A nanobody interface with MJ0582 from Methanocaldococcus jannaschii

The target is the uncharacterized protein MJ0582: MKVAIIACQKMVEMGCPGKEACVSCFKAINEKSGAFERYKDVELVAFTTCGGCPGRRFPMRVKLLKTAAGAEAIHIANCTFLQPECPYINFDEICKKLMEELEIPIVFGTHTLVKKGEVVCTCGDNKE

The starting binder is a nanobody of 123 residues: EVQLVESGGGLVQPGGSLRLSCAASGFTFRLLEMGWFRQAPGQEREFVALIGKFEGYTDYSDSARGRFTISRDNAKNTVYLQMNSLKPEDTGVYFCAASTNYSLRDSSDYTYWGQGTQVTVSS

Predicted complex (target, then binder):
């Protein structure tokens, strides 16, 4: 399975909580753990970000993960779903539309699956 | 949007078998995560089985494991629950459920639900 990861740009700049670097997504890929344990095989073909708040480039970046990088599944990194609620990207609506258009799965989570109904975005600002 | 229609419920004697079907529409079926839940009168909806969109991933409740088999036919947009060795405790309304993202054992993990099909196991 050729997999691509898309993460929150702001969180990538700070790194995984307590790590000062991107760690958890790559460990999950290398160990075939978390959201990747359901695959027989996994190959990471791309890692990118939402492009920064307000996320205007997010849909195009997702499409390019398939068209340019050859992704067969796309995972939205857990850091994207940290508090507070993102006012810019409605992941449920956008990803449903993108999945129908691209005909590949888009999965919420990398080192763990993200529960339905707890979708949050950290693309920059805290909640007003 | 996503619509789910269950069928195949009925009355069966203890030890008998039933095969439930759930026809899905309104989304690319092979990208749906599918599950079966059941509910006895006065009880909460209980997880039975799930089948993922990823290569053969399945999971079962303890009561279903070894007796029930979930499967899917992506060409027919249908998920199945084969129920063998049925017991009176299996009596209830069986619901088909779907998620466009991923599925787990909790009913809150599923967005779309069918109307249910009655399964009654009695002599």
């Amino acid at each position: 399975m050729k997999v691509a990861i898309i993460a929150c740009q702001k969180m990538v700049e700070m790194g995984c909580p307590g790590k000062e670097a991107c760690v958890s997504c790559f460990k999950a890929i290398n160990e075939k753990s978390g959201a990747f344990e359901r695959y027989k095989d996994v190959e990471l073909v791309a890692f990118t970000t939402c492009g920064g708040c307000p996320g205007r480039r997010f849909p195009m970046r997702v499409k390019l993960l398939k068209t340019a990088a050859g992704a067969e599944a796309i995972h939205i990194a857990n850091c994207t779903f940290l508090q507070p609620e993102c006012p810019y990207i409605n992941f449920d609506e956008i990803c449903k539309k993108l999945m129908e258009e691209l005909e590949i799965p888009i999965v919420f989570g990398t080192h763990t699956l993200v529960k339905k109904g707890e979708v949050v975005c950290t693309c920059g600002d805290n909640k007003e | 949007e996503v619509q789910l229609v269950e069928s195949g419920g009925g009355l069966v004697q203890p030890g008998g078998s039933l095969r439930l079907s759930c026809a899905a529409s309104g989304f690319t079926f092979r990208l749906l995560e599918m599950g079966w839940f059941r509910q006895a009168p006065g009880q909460e909806r209980e997880f039975v089985a799930l089948i993922g969109k990823f290569e053969g991933y399945t999971d079962y409740s303890d009561s279903a494991r070894g007796r029930f088999t979930i499967s899917r036919d992506n060409a027919k947009n249908t998920v199945y629950l084969q129920m063998n060795s049925l017991k009176p405790e299996d009596t209830g309304v069986y619901f088909c459920a779907a998620s466009t993202n991923y599925s787990l054992r909790d009913s809150s993990d599923y967005t779309y639900w069918g109307q249910g099909t009655q399964v009654t196991v009695s002599s």

Residues are numbered sequentially along each chain, without an antibody numbering scheme. All structures and outcomes are computed rather than measured, with each effect drawn from a comparison of predicted interfaces.

The site combines nonpolar surface with charged side chains. From the binder's CDR1, Phe27 lies against helical Lys96, Met99 and Glu100 of the target, while Leu31 covers target Met99 and the loop from Glu103 to Pro105. CDR2 meets target Pro105 and the loop from Arg38 to Lys40, and CDR3 reaches target strand residues Phe108 and Leu113. All three binder loops converge on target Arg38, through Glu33, Tyr57 and Ser103. Each step below mutates the baseline, meaning the best binder so far.

Relative to the starting baseline, Asn101→Ser is predicted to strongly disfavor complex formation. Asn101, in CDR3, rests against target Phe108 and hydrogen-bonds to its backbone. With serine, the binder has no reliably modelled position. The shorter side chain may fail to reach the target strand, and the mutation is set aside.

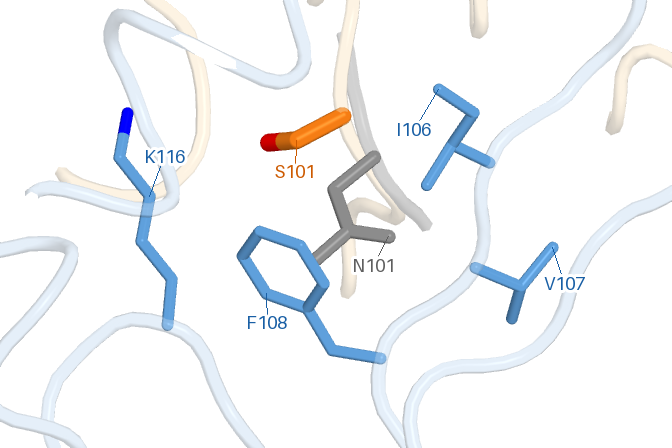
Asn101→Ser near target Ile106, Val107, Phe108 and Lys116, with the old side chain in gray, the new one in orange and target residues in blue. In every panel, a dashed line is a polar contact in that particular model; the text counts only contacts that most of the models share.

Arg30→Asp/Leu104→Ser, when placed in the baseline, shifts predicted binding sharply for the worse. Arg30 in CDR1 donates a hydrogen bond to the backbone of target Glu103, and Leu104 in CDR3 grazes target Arg38 and Leu113. The variant cannot be placed with confidence. Aspartate cannot donate that bond and may be repelled by the glutamate, although its effect is inseparable from that of the serine.

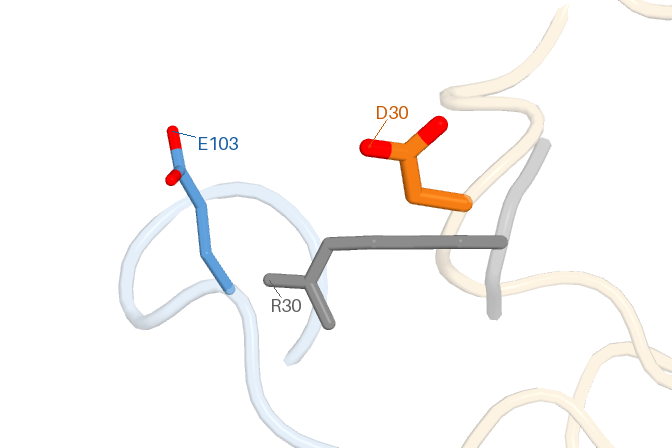
Arg30→Asp beside target Glu103.

For Phe27→Arg/Glu55→Tyr, computed affinity shows a large decline from the baseline. Phe27 normally covers the target helix at Lys96, Met99 and Glu100, and Glu55 in CDR2 lies along target Lys40. No dependable arrangement emerges for the variant. Trading an aromatic ring for a positive charge near target Lys96 could be costly, as could removing a negative charge near target Lys40.

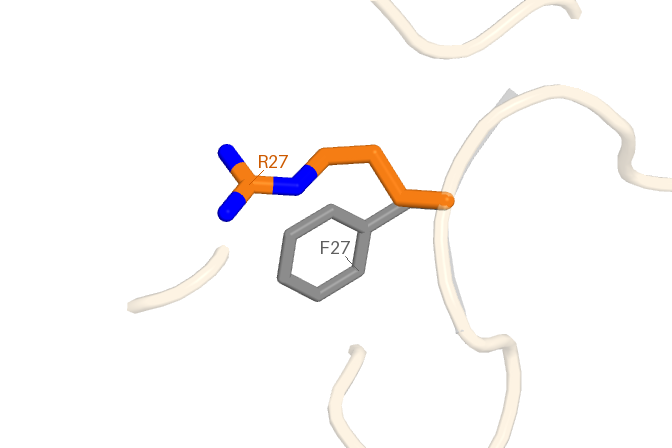
Phe27→Arg, with the old binder laid onto the new pose and no target residue within drawing distance.

After Asn101→Phe, the binder is expected to hold the target about as tightly as the baseline does. The backbone hydrogen bond disappears, but the ring keeps contact with target Phe108 and extends to Asp92, Cys95, Lys96 and Met99. Next door, binder Tyr102 leaves target Leu113 for Phe108 and Lys116. Broader packing plausibly makes up for the lost bond, but with no net gain, asparagine stays.

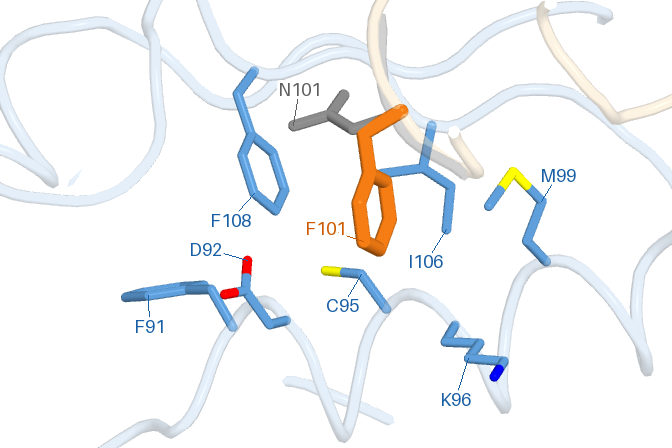
Asn101→Phe among target Asp92, Cys95, Lys96, Met99 and Phe108.

The variant Asn101→Ser/Asp109→Lys has a predicted affinity far below that of the baseline. It removes the asparagine that bonds to target Phe108 and puts a positive charge where CDR3 Asp109 skims target Lys115 and Lys116. The modelled complex is too uncertain to supply new contacts. Repulsion among lysines is possible, but the serine alone already produces a large loss.

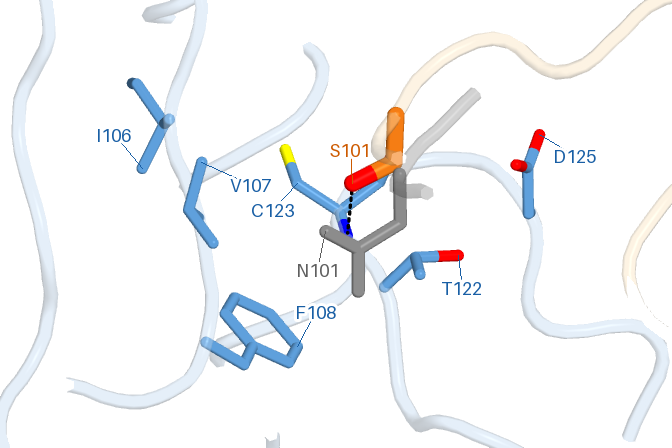
Asn101→Ser with target Ile106, Val107, Phe108, Thr122, Cys123 and Asp125.

Taken on its own, Asp109→Tyr appears to favor binding in the prediction. Where aspartate only brushes the target's lysines, tyrosine settles against target Leu113 and Lys115, and its ring probably suits both the leucine and the lysine's hydrocarbon stem. Binder Tyr102 also gains contact with target Tyr39. In exchange, binder Arg30 loses its bond to the backbone of target Glu103, and Leu31 withdraws from target Ile104 and Pro105. This variant becomes the baseline.

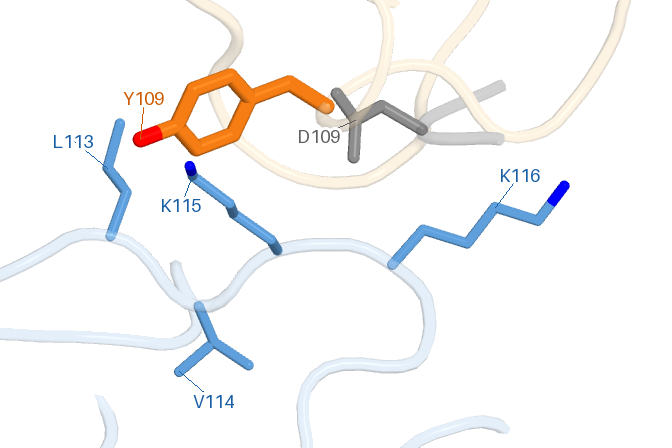
Asp109→Tyr beside target Leu113, Val114, Lys115 and Lys116.

Relative to this baseline, Tyr102→Ile/Asp106→Arg probably disfavors the modelled complex. Isoleucine preserves the tyrosine's contacts with target Arg38, Val107 and Leu113, but gives up Pro105 and the hydrogen bond to Tyr39. Binder position 106 exchanges a marginal contact with target Lys115 for one with Val120, and binder Tyr109 slips off Lys115. These losses may explain the result, though neither mutation can be singled out, and neither is kept.

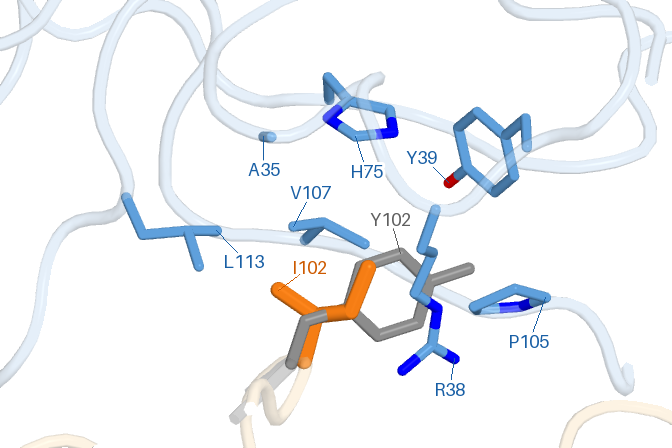
Tyr102→Ile among target Arg38, Tyr39, Pro105, Val107 and Leu113.

Placed in the baseline, Phe54→Ile/Leu104→Tyr/Tyr109→Asp/Thr111→Asp shifts predicted binding favorably. In CDR2, Ile54 keeps target Pro105 but exchanges Glu103 and Ile104 for Arg38 and Tyr39. In CDR3, Tyr104 meets target Leu113 as leucine does, and the restored Asp109 retains only a light touch on target Lys115. Asp111 forms a salt bridge with target Lys116, which threonine scarcely reaches. That charge pairing may help offset the hydrogen bonds lost by binder Asn101 and Tyr102, but the credit belongs to the set, and all four mutations are carried forward.

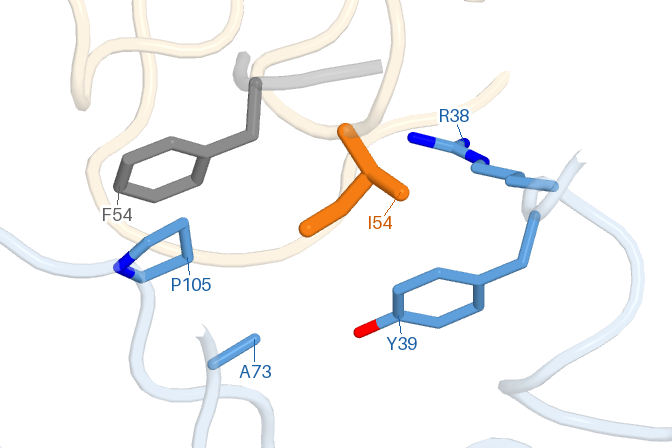
Phe54→Ile near target Arg38, Tyr39, Ala73 and Pro105, with the old binder laid onto the new pose.

For Asp106→Arg, computed affinity shows no real departure from the baseline. The aspartate has no lasting partner, whereas the longer arginine reaches Glu128 at the end of the target chain. Binder Thr28 gains hydrogen bonding to target Glu100 and binder Asp59 pairs with target Lys127, while binder Lys53 loses its bond to the backbone of target Ile106. New contacts need not add up to a better interface, and the baseline is unchanged.

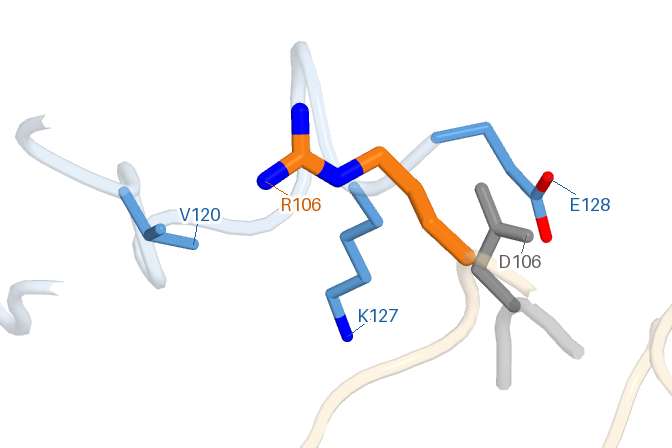
Asp106→Arg with target Val120, Lys127 and Glu128.

After Asn101→Ser, the binder is predicted to hold the target more loosely than the current baseline does. Here asparagine leans on target Phe108 without the backbone hydrogen bond, and serine hardly reaches that residue. The salt bridge from binder Asp111 to target Lys116 also goes. Since phenylalanine is tolerated in the starting design and serine repeatedly is not, the likely requirement is enough bulk to meet Phe108. Asparagine is retained.

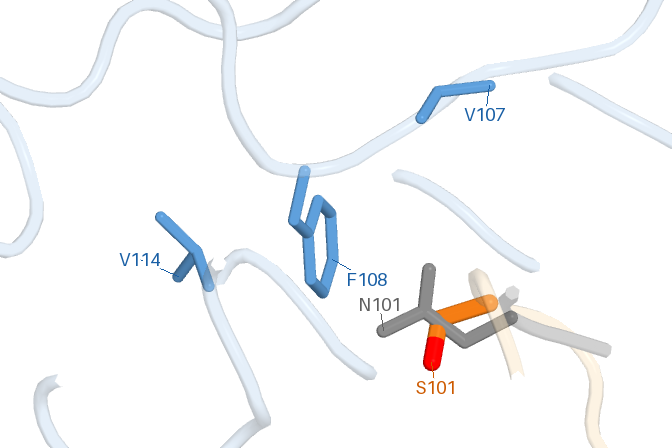
Asn101→Ser beside target Val107, Phe108 and Val114.

The variant Tyr102→Glu has lower modelled affinity than the baseline. Tyrosine lies against target Ala35, Arg38 and Val107 and hydrogen-bonds to the Ala35 backbone. Glutamate loses Ala35, contacts target Val107 and Leu113, and forms a salt bridge with Arg38, while binder Phe27 parts from target Met99. The salt bridge presumably does not repay the cost of stripping water from a carboxylate beside nonpolar residues, and tyrosine stays.

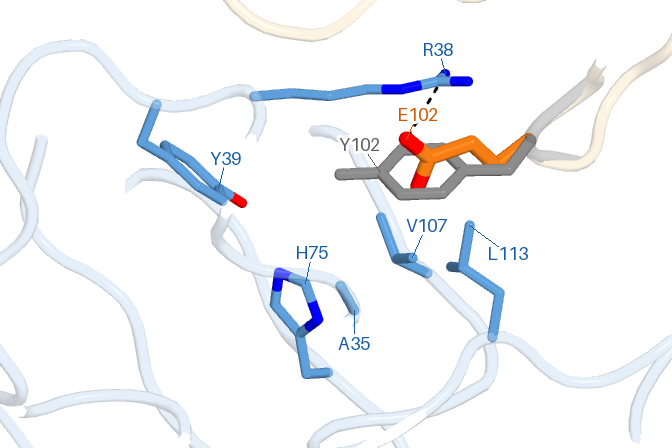
Tyr102→Glu among target Ala35, Arg38, Tyr39, Val107 and Leu113.

Taken as a group, Phe27→Ser/Leu31→Ile/Lys53→Phe/Tyr102→Met is predicted to disfavor binding heavily. The binder shifts on the target. Ser27 merely grazes target Asp92 in place of the phenylalanine's broad helix contact, and Ile31 and Phe53 find no stable partners where their predecessors meet target Pro105. Met102 leaves target Val107 and lies along Gly34, Ala35, Glu37 and Arg38. Binder Phe29 moves onto the vacated helix, apparently without making up for the wider disruption. No single cause can be assigned, and the set is dropped.

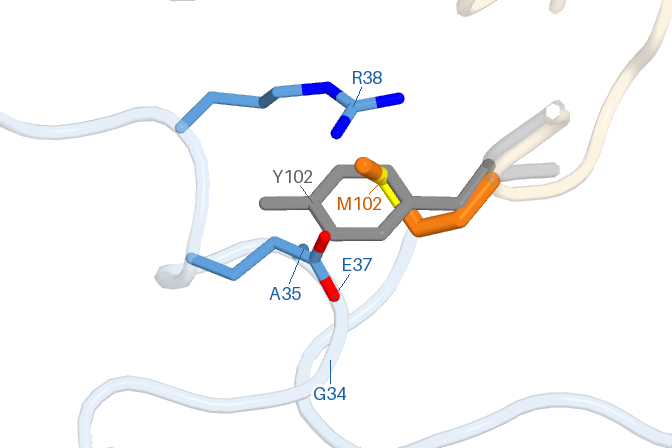
Tyr102→Met near target Gly34, Ala35, Glu37 and Arg38, with the old binder laid onto the new pose.

Relative to the baseline, Glu33→Asp/Asp106→Arg is predicted to favor complex formation. Asp33 in CDR1 keeps the salt bridge to target Arg38 with a shorter side chain, and Arg106 brings a previously idle position against target Val120 and Glu128. Binder Ser99, Asn101 and Tyr102 gain hydrogen bonds to target Lys115, the Phe108 backbone and Arg38, respectively. Because the arginine alone is neutral on the same baseline, the gain seems to need Asp33, by itself or in partnership, perhaps because a shorter acid lets CDR3 seat more closely. Both mutations enter the baseline.

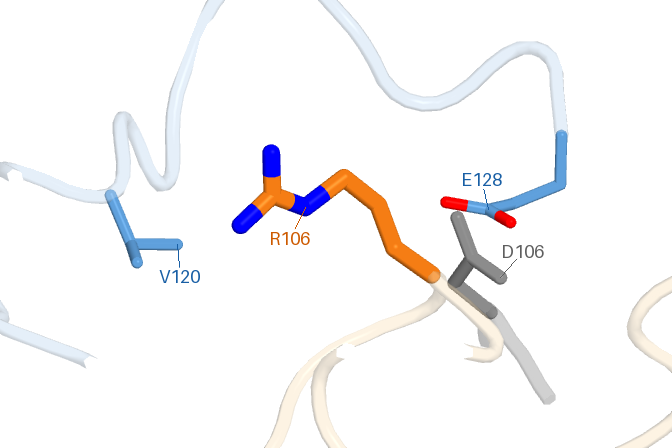
Asp106→Arg with target Val120 and Glu128.

Ser103→Pro, when placed in this baseline, probably shifts computed binding unfavorably. The CDR3 backbone hydrogen bond to target Arg38 survives, so the local contact does not explain the result. Farther away, binder Asp33 loses its salt bridge to Arg38, and binder Phe27 loses target Lys96 and Met99. Proline may constrain the loop in a way that alters how the whole binder sits, and serine is kept.

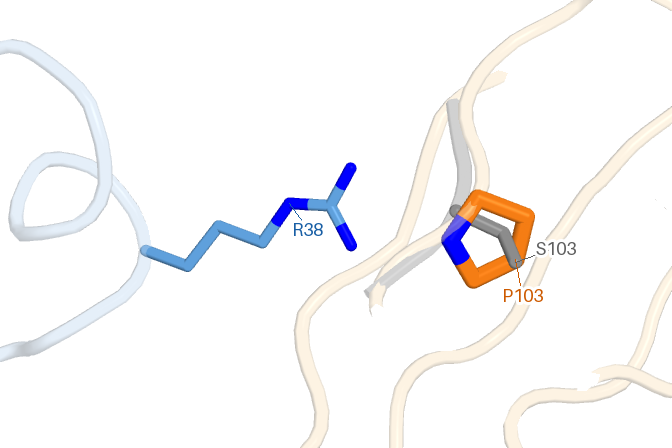
Ser103→Pro beside target Arg38.

For Tyr102→Ile, predicted affinity is about level with the baseline. Isoleucine gives up the hydrogen bond to target Arg38 but still fits against Arg38, Val107 and Leu113. Elsewhere, binder Arg105 gains a backbone bond with target Asn126, while binder Asp111 loses its pairing with target Lys116. Set beside the glutamate result, this suggests that nonpolar contact matters more here than the tyrosine hydroxyl. The baseline keeps tyrosine.

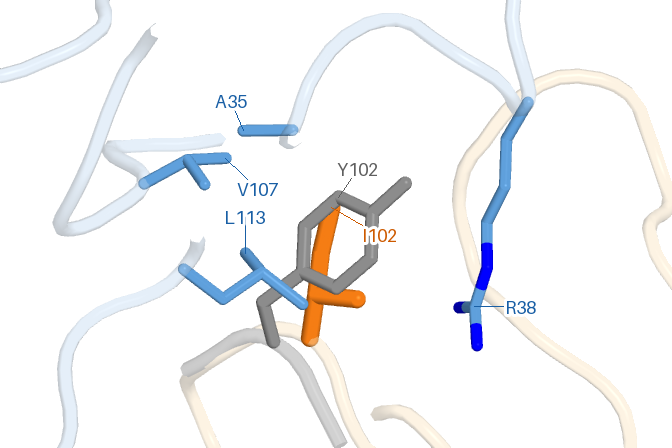
Tyr102→Ile among target Ala35, Arg38, Val107 and Leu113.

After Glu55→Trp/Thr100→Ala/Tyr102→Leu/Arg105→His, the binder is expected to hold the target far more loosely than the baseline does. Beforehand, Glu55 meets target Tyr39 and Lys40, Thr100 meets target Lys96, Tyr102 spans target Arg38, Val107 and Leu113, and Arg105 meets target Asn126. Afterward there is no trustworthy model of the complex. The tolerance for isoleucine makes Leu102 a less obvious suspect, but the cause is unresolved, and none of the mutations is kept.

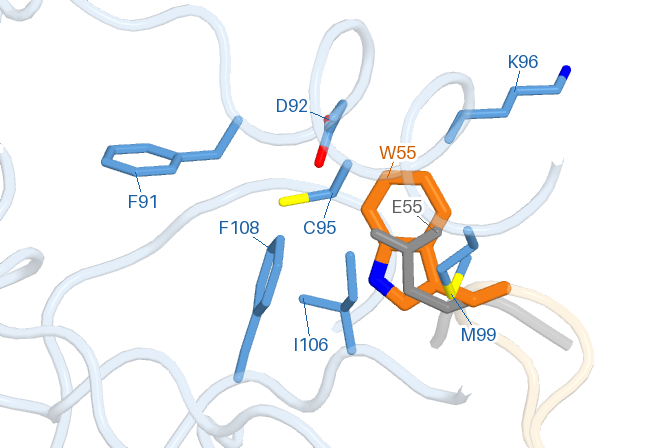
Glu55→Trp near target Phe91, Asp92, Cys95, Lys96, Met99 and Phe108, with the old binder laid onto the new pose.

The variant Glu55→Val has greatly decreased predicted affinity relative to the baseline. Glutamate lies along target Tyr39 and Lys40, and with valine the binder finds no convincing placement. A flexible acid near the lysine may provide reach and electrostatic attraction that a short, branched side chain lacks. The large losses in the steps containing tyrosine or tryptophan here agree with that reading, although only valine isolates the position. Glutamate stays.

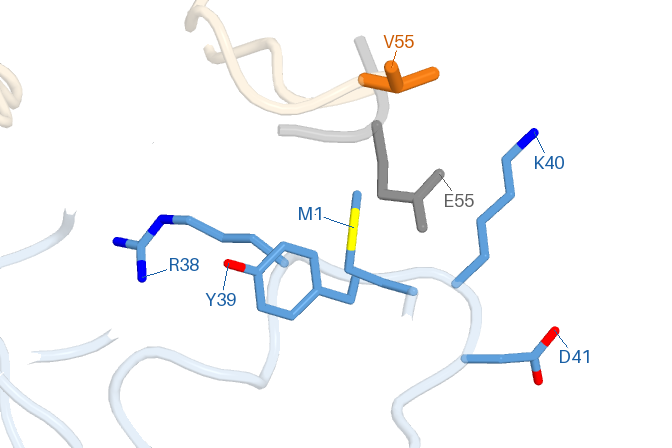
Glu55→Val near target Met1, Arg38, Tyr39, Lys40 and Asp41.

The best design overall differs from the start by Glu33→Asp/Phe54→Ile/Leu104→Tyr/Asp106→Arg/Thr111→Asp. It is predicted to bind far better than the start, and its interface is modelled with moderate confidence.

Its sequence is: EVQLVESGGGLVQPGGSLRLSCAASGFTFRLLDMGWFRQAPGQEREFVALIGKIEGYTDYSDSARGRFTISRDNAKNTVYLQMNSLKPEDTGVYFCAASTNYSYRRSSDYDYWGQGTQVTVSS

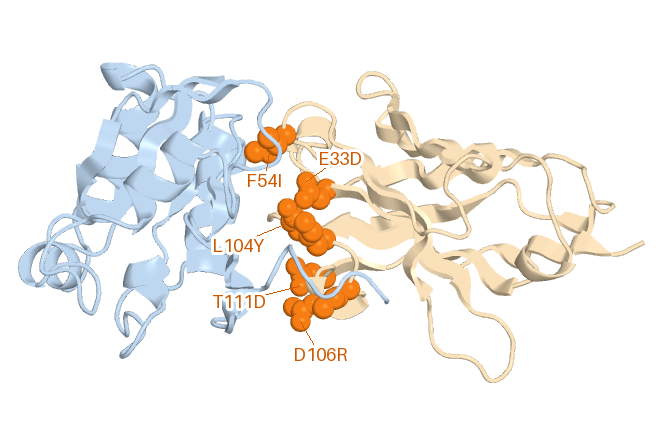
The whole final complex, with the target in pale blue, the binder in pale orange and the side chains that differ from the start as orange spheres.

The predictions favor a binder that covers this target's nonpolar patches and sets acids beside its basic residues. The best design places Phe27 and Leu31 over the target surface from Lys96 to Pro105, with Ile54 meeting the same proline and the Arg38 loop. Binder position 101 needs enough reach to contact target Phe108, which asparagine or phenylalanine supplies, and position 102 suits tyrosine or isoleucine against target Val107 and Leu113. The favored binder acids are Asp33 at target Arg38, Glu55 beside target Lys40, and Asp111 at target Lys115 and Lys116. Support for binder positions 27, 31, 33, 54 and 111 comes only from contacts and combined mutations.

The predictions argue against serine at binder position 101, glutamate at 102, valine in place of the acid at 55 and, less firmly, proline at 103. They also disfavor the combinations that remove the aromatic ring at 27 or reverse the charge at 30. An added salt bridge or a longer reach is not favored automatically, and each has to be weighed against the contacts it displaces elsewhere in the interface.